The target was the nucleoside diphosphate kinase regulator from Fibrobacter sp.

Target sequence: MKKNLSENKLIILDTDAIRLKKLLEDKASGGHQYCSALKEEINKAQIVSKADMPEDVVIMNSTIEILDMEDNESIRYVLVYPWESDVDSCKISILAPIGTAIIGYRQGDEILWKVPGGTRKLKLTTVIQPQLNDQ

Starting binder sequence: GDEELARELIEEVKRRYGDLSEEMEQTIIRIFKKYAGRSLVALSFDVWLLFHKNGYSEEVIEEIIEEAINLALSR

Predicted starting complex, target first:
Amino acid sequence: MKKNLSENKLIILDTDAIRLKKLLEDKASGGHQYCSALKEEINKAQIVSKADMPEDVVIMNSTIEILDMEDNESIRYVLVYPWESDVDSCKISILAPIGTAIIGYRQGDEILWKVPGGTRKLKLTTVIQPQLNDQ
Amino acid sequence: GDEELARELIEEVKRRYGDLSEEMEQTIIRIFKKYAGRSLVALSFDVWLLFHKNGYSEEVIEEIIEEAINLALSR
């Protein structure tokens, strides 16, 4: 079991919380495990406005870099809604297991990730939020 | 090389679960070229995305990812 050093509840942008709750209501069938876990996390989360959102928190449409600490390889994705997902443009759905695992986490956080063949330690090395800092 | 490994996965998936579209086959090849020798985590993420988008069950996707990782490790 991974112990998150912060041990804080997740921080989720108020507009993201609204959209994610709506998305999860529409997914009554299929994908039950991912939807339920994400729904519980959103319900427990600290919901903040844009003005109060820390700059290093993963929100929807953030660009993230994830370091696999065992391979020392860094990979970059944009966290998106399911209809925007695309393998070739590195857009990963919020409904994917890794998307569910990182929303609301902060730059520097570490996650234990189970893959076939073992458990990997991943680190969120970079978080770049959409529009909050670039415009 | 990585394309040959991708084609091995393609043939195994076809054998176990049925035909793949040409678009899916080409995407598998691109995934392997990008990640097979570099990041097992990225390989698993992209394989998950591809197959989930195409309606495969989570159980089948986990089996496909296991095969993909085994092929990548064979190099």
């Amino acid at each position: 079991m991974k112990k998150n050093l912060s041990e804080n509840k997740l921080i989720i942008l108020d507009t993201d919380a609204i959209r994610l709750k709506k998305l999860l209501e529409d997914k009554a069938s299929g994908g039950h495990q991912y939807c339920s876990a994400l729904k519980e996390e959103i319900n427990k989360a600290q919901i903040v406005s844009k003005a109060d959102m820390p700059e290093d928190v993963v929100i929807m449409n953030s660009t993230i870099e994830i370091l696999d600490m065992e391979d020392n390889e860094s990979i970059r994705y944009v966290l998106v809604y399911p209809w925007e997902s695309d393998v070739d443009s590195c857009k990963i759905s919020i409904l994917a297991p890794i998307g569910t695992a990182i929303i609301g986490y902060r730059q520097g956080d570490e996650i234990l990730w189970k893959v076939p063949g073992g458990t990997r330690k991943l680190k969120l090395t970079t978080v770049i939020q959409p529009q909050l800092n670039d415009q | 090389g990585d394309e040959e490994l991708a084609r091995e996965l393609i043939e195994e998936v076809k054998r176990r679960y049925g035909d793949l579209s040409e678009e899916m086959e080409q995407t598998i090849i691109r995934i392997f070229k990008k990640y097979a020798g570099r990041s097992l985590v990225a390989l698993s993420f992209d394989v998950w995305l591809l197959f989930h988008k195409n309606g495969y069950s989570e159980e089948v996707i986990e089996e496909i990812i296991e095969e993909a990782i085994n092929l990548a490790l064979s190099r």

All structures and binding effects described here were computed rather than measured, and could be mistaken.

## Trial 1: positions 31 and 48

Mutating the binder's isoleucine 31 to leucine and tryptophan 48 to tyrosine was predicted to make it bind worse than the parent, the best design so far. Ile31, in helix 2, had touched target Val87, while Trp48, in helix 3, lay against target Ala96 and Pro97. The variant could not be placed reliably. Either the altered branching or the smaller, more polar ring may have loosened a nonpolar fit.

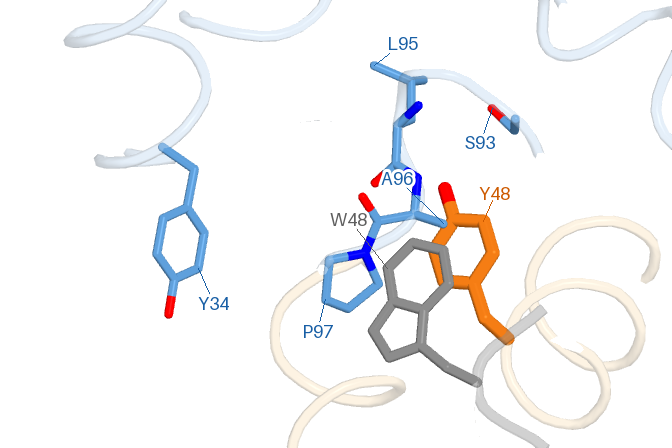
Tryptophan 48 to tyrosine near target Ala96 and Pro97, with the old side chain gray, the new one orange and target residues blue. The close-ups each come from a single predicted structure, whose polar contacts are dashed; the discussion ignores those that don't recur across predictions.

## Trial 2: positions 27 and 49

Under threonine 27 to tyrosine and leucine 49 to valine, the modelled interface became weaker. Both original side chains had met target Val87, and Leu49 also reached target Ile92. No dependable arrangement emerged. Tyrosine might have crowded this patch, or the shorter valine fallen short of it.

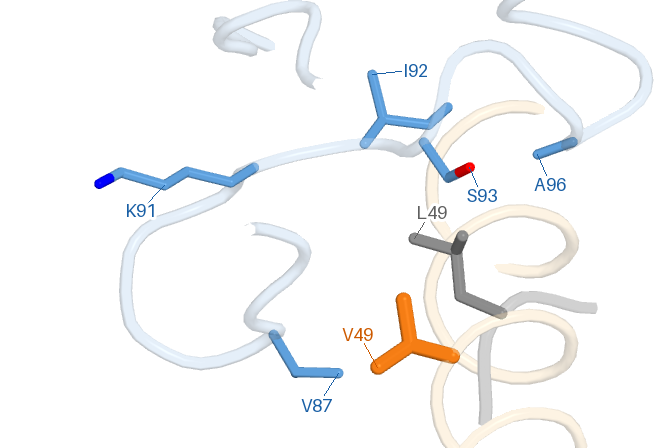
Leucine 49 to valine, near target Val87 and Ile92.

## Trial 3: positions 58 and 62

When it came to glutamate 58 to tryptophan and glutamate 62 to leucine, predicted binding got worse. In helix 4, Glu58 had rested against target Tyr34, while Glu62 had no lasting partner. Greasier side chains might have seemed suited to an aromatic neighbor, but the variant's position on the target became uncertain.

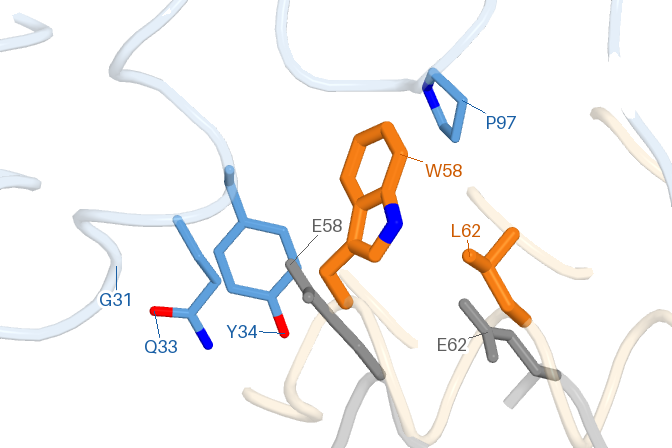
Glutamate 58 to tryptophan and glutamate 62 to leucine, near target Gln33 and Tyr34.

## Trial 4: positions 48 and 53

Relative to the parent, tryptophan 48 to glutamine with lysine 53 to tyrosine seemed to disfavor the computed complex. The pair removed both the broad ring against target Ala96 and Pro97 and the lysine that hydrogen-bonded to the backbone of target Ser85. Either loss could have accounted for the poorly defined complex that resulted.

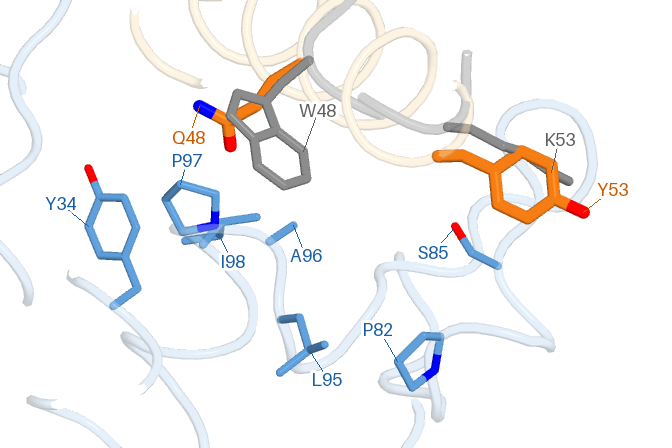
Tryptophan 48 to glutamine and lysine 53 to tyrosine, with target Ser85, Ala96 and Pro97.

## Trial 5: positions 40 and 66

Leucine 40 to tyrosine and glutamate 66 to threonine were predicted to make the binder hold the target less well. Leu40, in helix 3, had only grazed target Asp71 and Arg120, and Glu66, in helix 4, had leaned on target Pro116. With no trustworthy placement for the variant, neither the added ring nor the shortened side chain could be singled out.

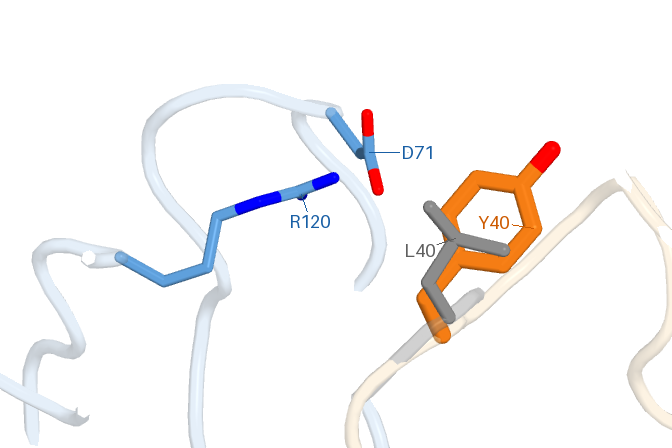
Leucine 40 to tyrosine, overlaid on the parent's pose, near target Asp71 and Arg120.

## Trial 6: position 66

Under glutamate 66 to aspartate alone, the predicted interface weakened. The mutation kept the charge but removed a methylene group from the side chain touching target Pro116, and the binding arrangement became doubtful. In this parent, the extra reach may have mattered, or possibly glutamate's greater tendency to form a helix.

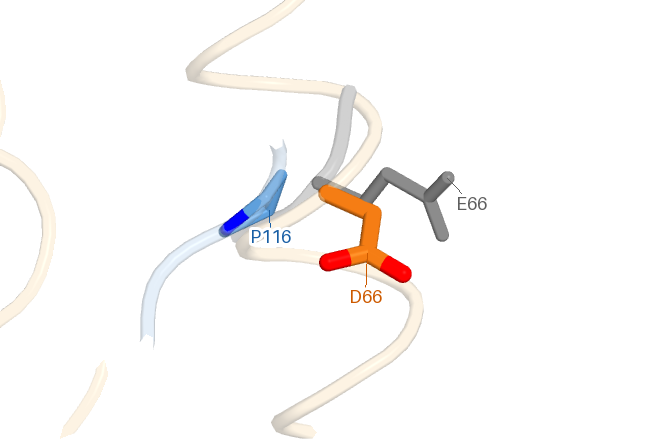
Glutamate 66 to aspartate, beside target Pro116.

## Trial 7: positions 30 and 42

With arginine 30 to histidine and alanine 42 to serine, predicted binding got far worse. Arg30, in helix 2, had formed a salt bridge with target Asp88, which the shorter, mostly neutral histidine was unlikely to maintain. Ala42, in helix 3, had sat against target Ile75, a poor partner for a hydroxyl. Either change might explain why no convincing complex was found.

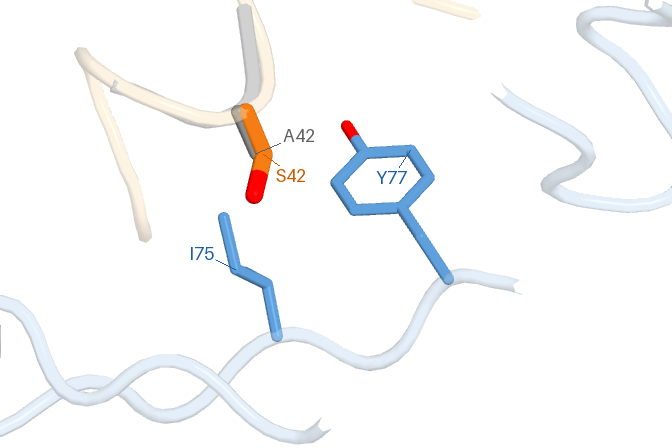
Alanine 42 to serine, superposed on the parent's pose, with target Ile75 and Tyr77.

## Trial 8: positions 42 and 62

Compared with the parent, alanine 42 to serine with glutamate 62 to phenylalanine appeared to disfavor association in the prediction. Serine again brought polarity to the contact with target Ile75, while the ring replaced a side chain with no persistent contact. The variant's placement was unreliable. The recurrence cast suspicion on serine without isolating it.

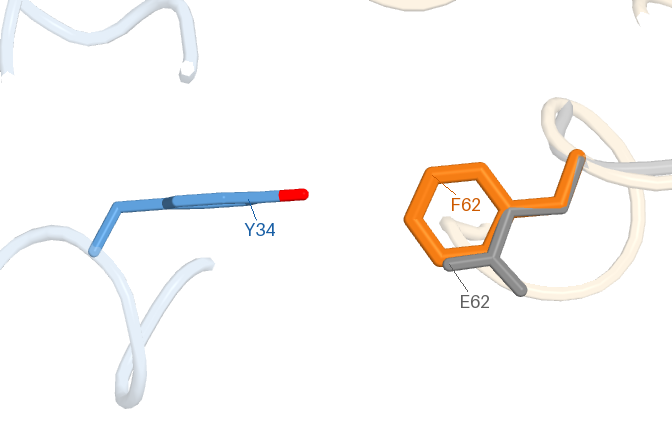
Glutamate 62 to phenylalanine, laid onto the parent's pose, near target Tyr34.

## Trial 9: positions 49 and 58

Leucine 49 to phenylalanine and glutamate 58 to aspartate made the binder a poorer predicted partner, with no settled binding position. The rigid ring may have fitted badly where Leu49 had met target Val87 and Ile92, or aspartate may have lacked the reach to target Tyr34. Neither a smaller nor a larger residue had helped at position 49, though each came with a second mutation.

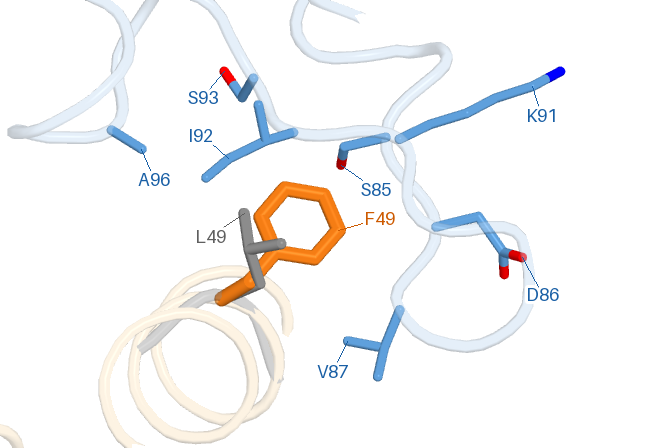
Leucine 49 to phenylalanine, overlaid on the parent's pose, near target Val87 and Ile92.

## Trial 10: positions 52 and 69

Under histidine 52 to glutamine and isoleucine 69 to valine, the modelled interface became stronger, and this variant became the parent. His52, in helix 3, had lacked a steady partner, whereas Gln52 hydrogen-bonded to the backbone of target Leu95. Val69, in helix 4, kept isoleucine's contact with target Pro116, although binder Phe45 lost touch with target Ile75. The new hydrogen bond was a plausible source of the gain, but the pairing left that open.

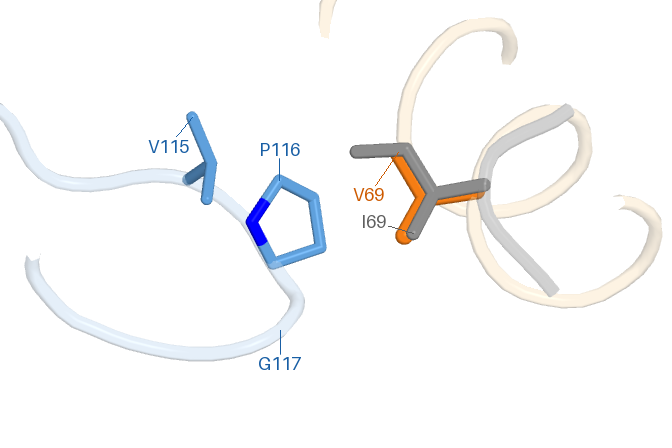
Isoleucine 69 to valine, near target Val115 and Pro116.

## Trial 11: position 63

As for glutamate 63 to lysine, predicted binding got better, and the mutation was carried forward. Neither side chain at this helix 4 position made steady contact with the target. Elsewhere, the binder's loop residue Arg38 gained contact with target Glu73, and Phe45 returned to target Ile75. The effect was presumably indirect, perhaps because reversing a charge eased repulsion within an acidic helix or toward the target's acidic residues.

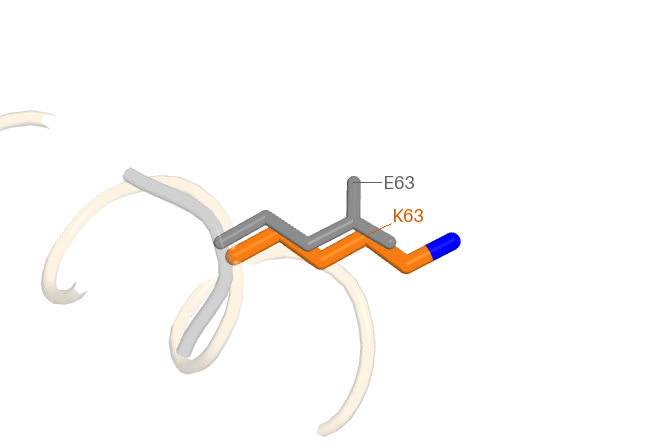
Glutamate 63 to lysine, with no target residue close enough to be drawn.

## Trial 12: position 52

Relative to the parent, returning glutamine 52 to histidine seemed to disfavor the computed complex greatly. Histidine touched and hydrogen-bonded to target His32, but the bond to the backbone of target Leu95 was gone. Binder Ser39 also left target Glu73, while Phe45 and Trp48 picked up target Ile92 and Leu95, respectively. This reversal isolated glutamine's value and suggested that its flexible amide, anchored to the backbone, was worth more than the replacement contacts.

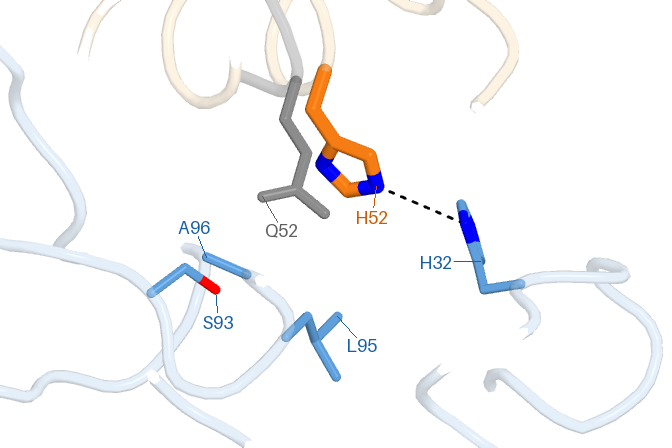
Glutamine 52 to histidine, with target His32, Leu95 and Ala96.

## Trial 13: positions 38 and 48

Arginine 38 to lysine and tryptophan 48 to phenylalanine were predicted to make the binder bind far worse. In the parent, Arg38 formed a salt bridge with target Glu73, and Trp48 spanned target Tyr34, Ala96 and Pro97. Although charge and aromaticity were preserved, no credible arrangement remained. Arginine's forked tip or tryptophan's larger face may have been needed.

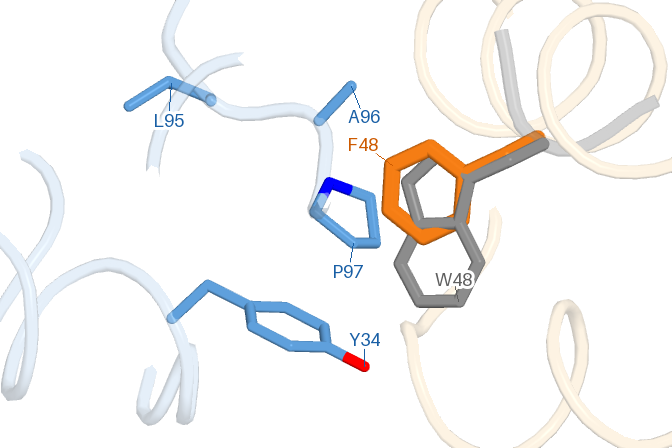
Tryptophan 48 to phenylalanine, near target Tyr34, Ala96 and Pro97.

## Trial 14: positions 62 and 66

Under glutamate 62 to aspartate and glutamate 66 to arginine, the predicted interface became much weaker. Glu62 had only brushed target Gln33 and Tyr34, while Glu66 lay against target Pro116. The variant could not be positioned with confidence. A bulky cation may have been unwelcome beside the proline, or aspartate may have unsettled helix 4.

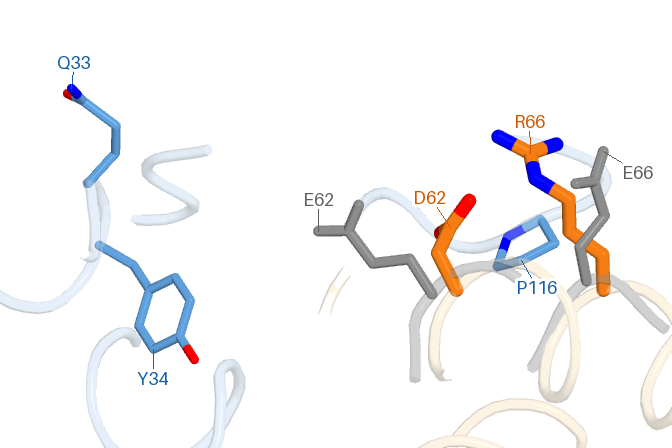
Glutamate 62 to aspartate and glutamate 66 to arginine, with target Gln33, Tyr34 and Pro116.

## Trial 15: positions 27 and 41

When it came to threonine 27 to serine and valine 41 to threonine, predicted binding got far worse, and the complex lost definition. Thr27 had touched target Val87, and Val41, in helix 3, had nestled against target Arg120 and Leu122. One mutation deleted a methyl group and the other exchanged one for a hydroxyl, so lost nonpolar contact was a reasonable explanation at either site.

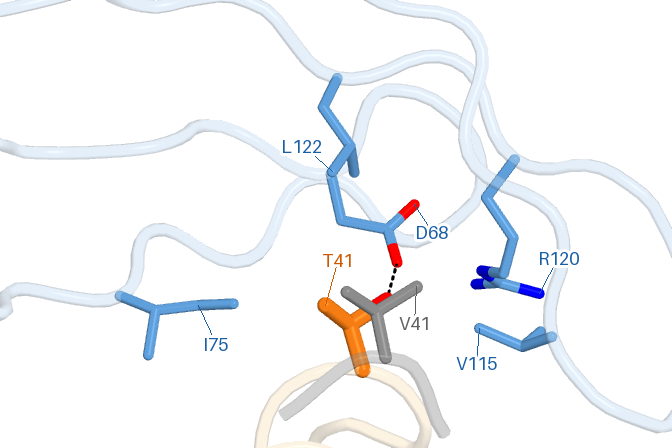
Valine 41 to threonine, near target Arg120 and Leu122.

## Trial 16: positions 30 and 58

Against the parent, arginine 30 to glutamine with glutamate 58 to lysine appeared strongly to disfavor the modelled complex, leaving its geometry uncertain. Neutral glutamine could not preserve the salt bridge to target Asp88, and lysine reversed the charge beside target Tyr34. Both replacements of Arg30 had accompanied large setbacks, which suggested, without proving, that the bridge mattered.

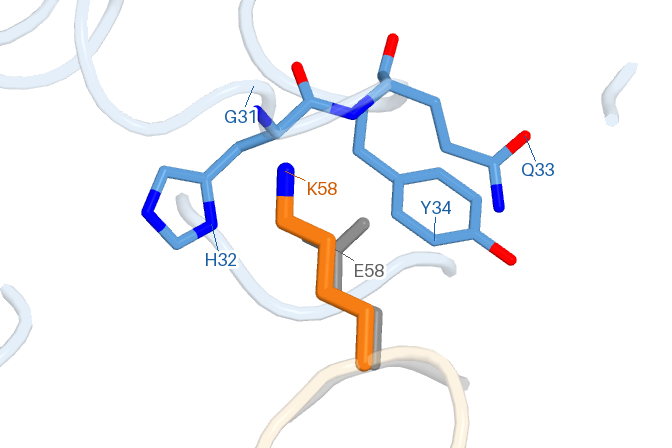
Glutamate 58 to lysine, superposed on the parent's pose, near target Gln33 and Tyr34.

## Trial 17: positions 1 and 53

Glycine 1 to serine and lysine 53 to methionine were predicted to make the binder bind better, and both were kept. Position 1 had no steady target contact before or after. At position 53, in helix 3, methionine gave up lysine's hydrogen bond to the backbone of target Ser85, but still lay against that residue and now met target Asp86 too. A flexible, uncharged side chain may have settled more readily on this loop, although a contribution from Ser1 could not be excluded.

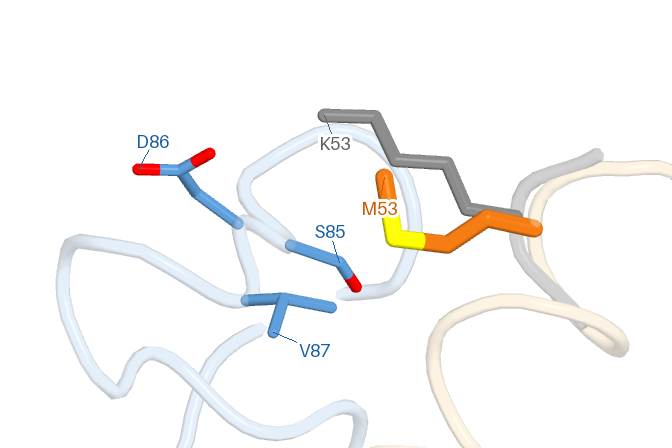
Lysine 53 to methionine, beside target Ser85 and Asp86.

## Trial 18: positions 65 and 66

Under isoleucine 65 to valine and glutamate 66 to aspartate, the modelled interface was neither clearly stronger nor weaker, and the parent was retained. Val65, in helix 4, lost isoleucine's hold on target Pro116, while Asp66 maintained contact with it. Aspartate had been unfavorable in trial 6, so its cost apparently depended on the rest of the binder. The contacts did not explain the difference.

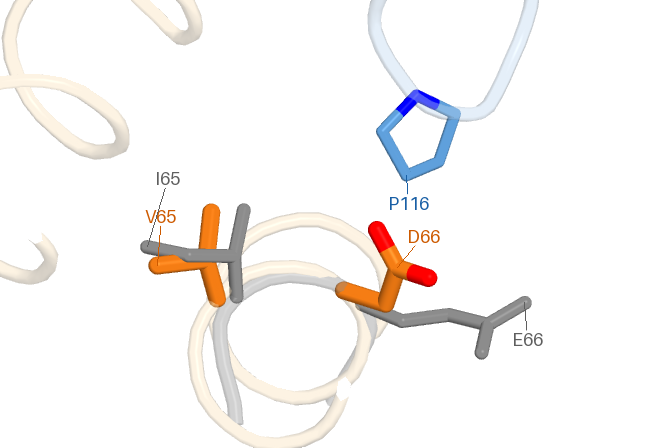
Isoleucine 65 to valine and glutamate 66 to aspartate, beside target Pro116.

## Trial 19: position 42

With alanine 42 to serine on its own, predicted binding got far worse, and no reliable placement was found. Alanine's methyl group had fitted against target Ile75, where a hydroxyl would probably shed water without finding a compensating hydrogen bond. Serine alone was thus sufficient for a large loss in this parent, which weakened any case against its companion mutations in trials 7 and 8.

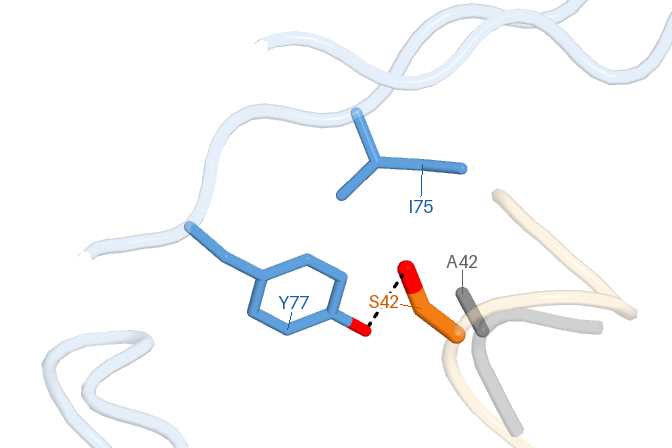
Alanine 42 to serine, near target Ile75 and Tyr77.

## What the target favored

The best design came from trial 17 and was predicted to bind far better than the start, with a confidently modelled interface. It carried Ser1, Gln52, Met53, Lys63 and Val69.

Final binder sequence: SDEELARELIEEVKRRYGDLSEEMEQTIIRIFKKYAGRSLVALSFDVWLLFQMNGYSEEVIEKIIEEAVNLALSR

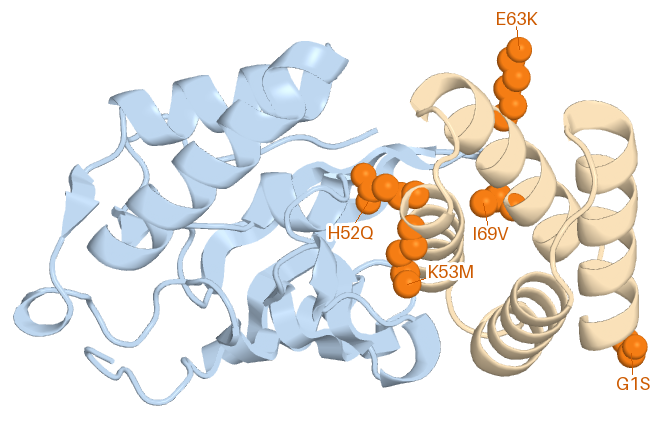
The whole final complex, with the target pale blue, the binder pale orange and the side chains that differ from the start shown as orange spheres.

The predictions favored a closely fitted, largely nonpolar face on binder helix 3. Val41 met target Arg120 and Leu122, the small Ala42 met Ile75, and Leu49 met Val87 and Ile92. Large aromatics filled out this face, with Trp48 across target Tyr34, Ala96 and Pro97, and Phe45, never mutated, against target Tyr77, Ile92, Ile98 and Trp113. From helix 2, Thr27 and Ile31 helped cover target Val87.

Polar groups were favored where they had definite partners. The best supported was binder Gln52, finally hydrogen-bonded to the backbone of target Leu95 and Ala96. Binder Arg30 and Arg38 paired with target Asp88 and Glu73, respectively, and the untested Asp46 hydrogen-bonded to target Tyr77. At the margins, the preferred design placed Met53 on target Ser85 and Asp86, Glu58 on Tyr34, and Ile65, Glu66 and Val69 around Pro116, where some shortening was tolerated. Lysine was preferred to glutamate at binder position 63 despite having no steady target contact.

The clearest things to avoid, according to the predictions, were serine at binder position 42 and histidine at 52. Shrinking Trp48, resizing Leu49, making Val41 polar, replacing either interface arginine and adding hydrophobic bulk at 58 or 62 also fared poorly, though only in paired mutations.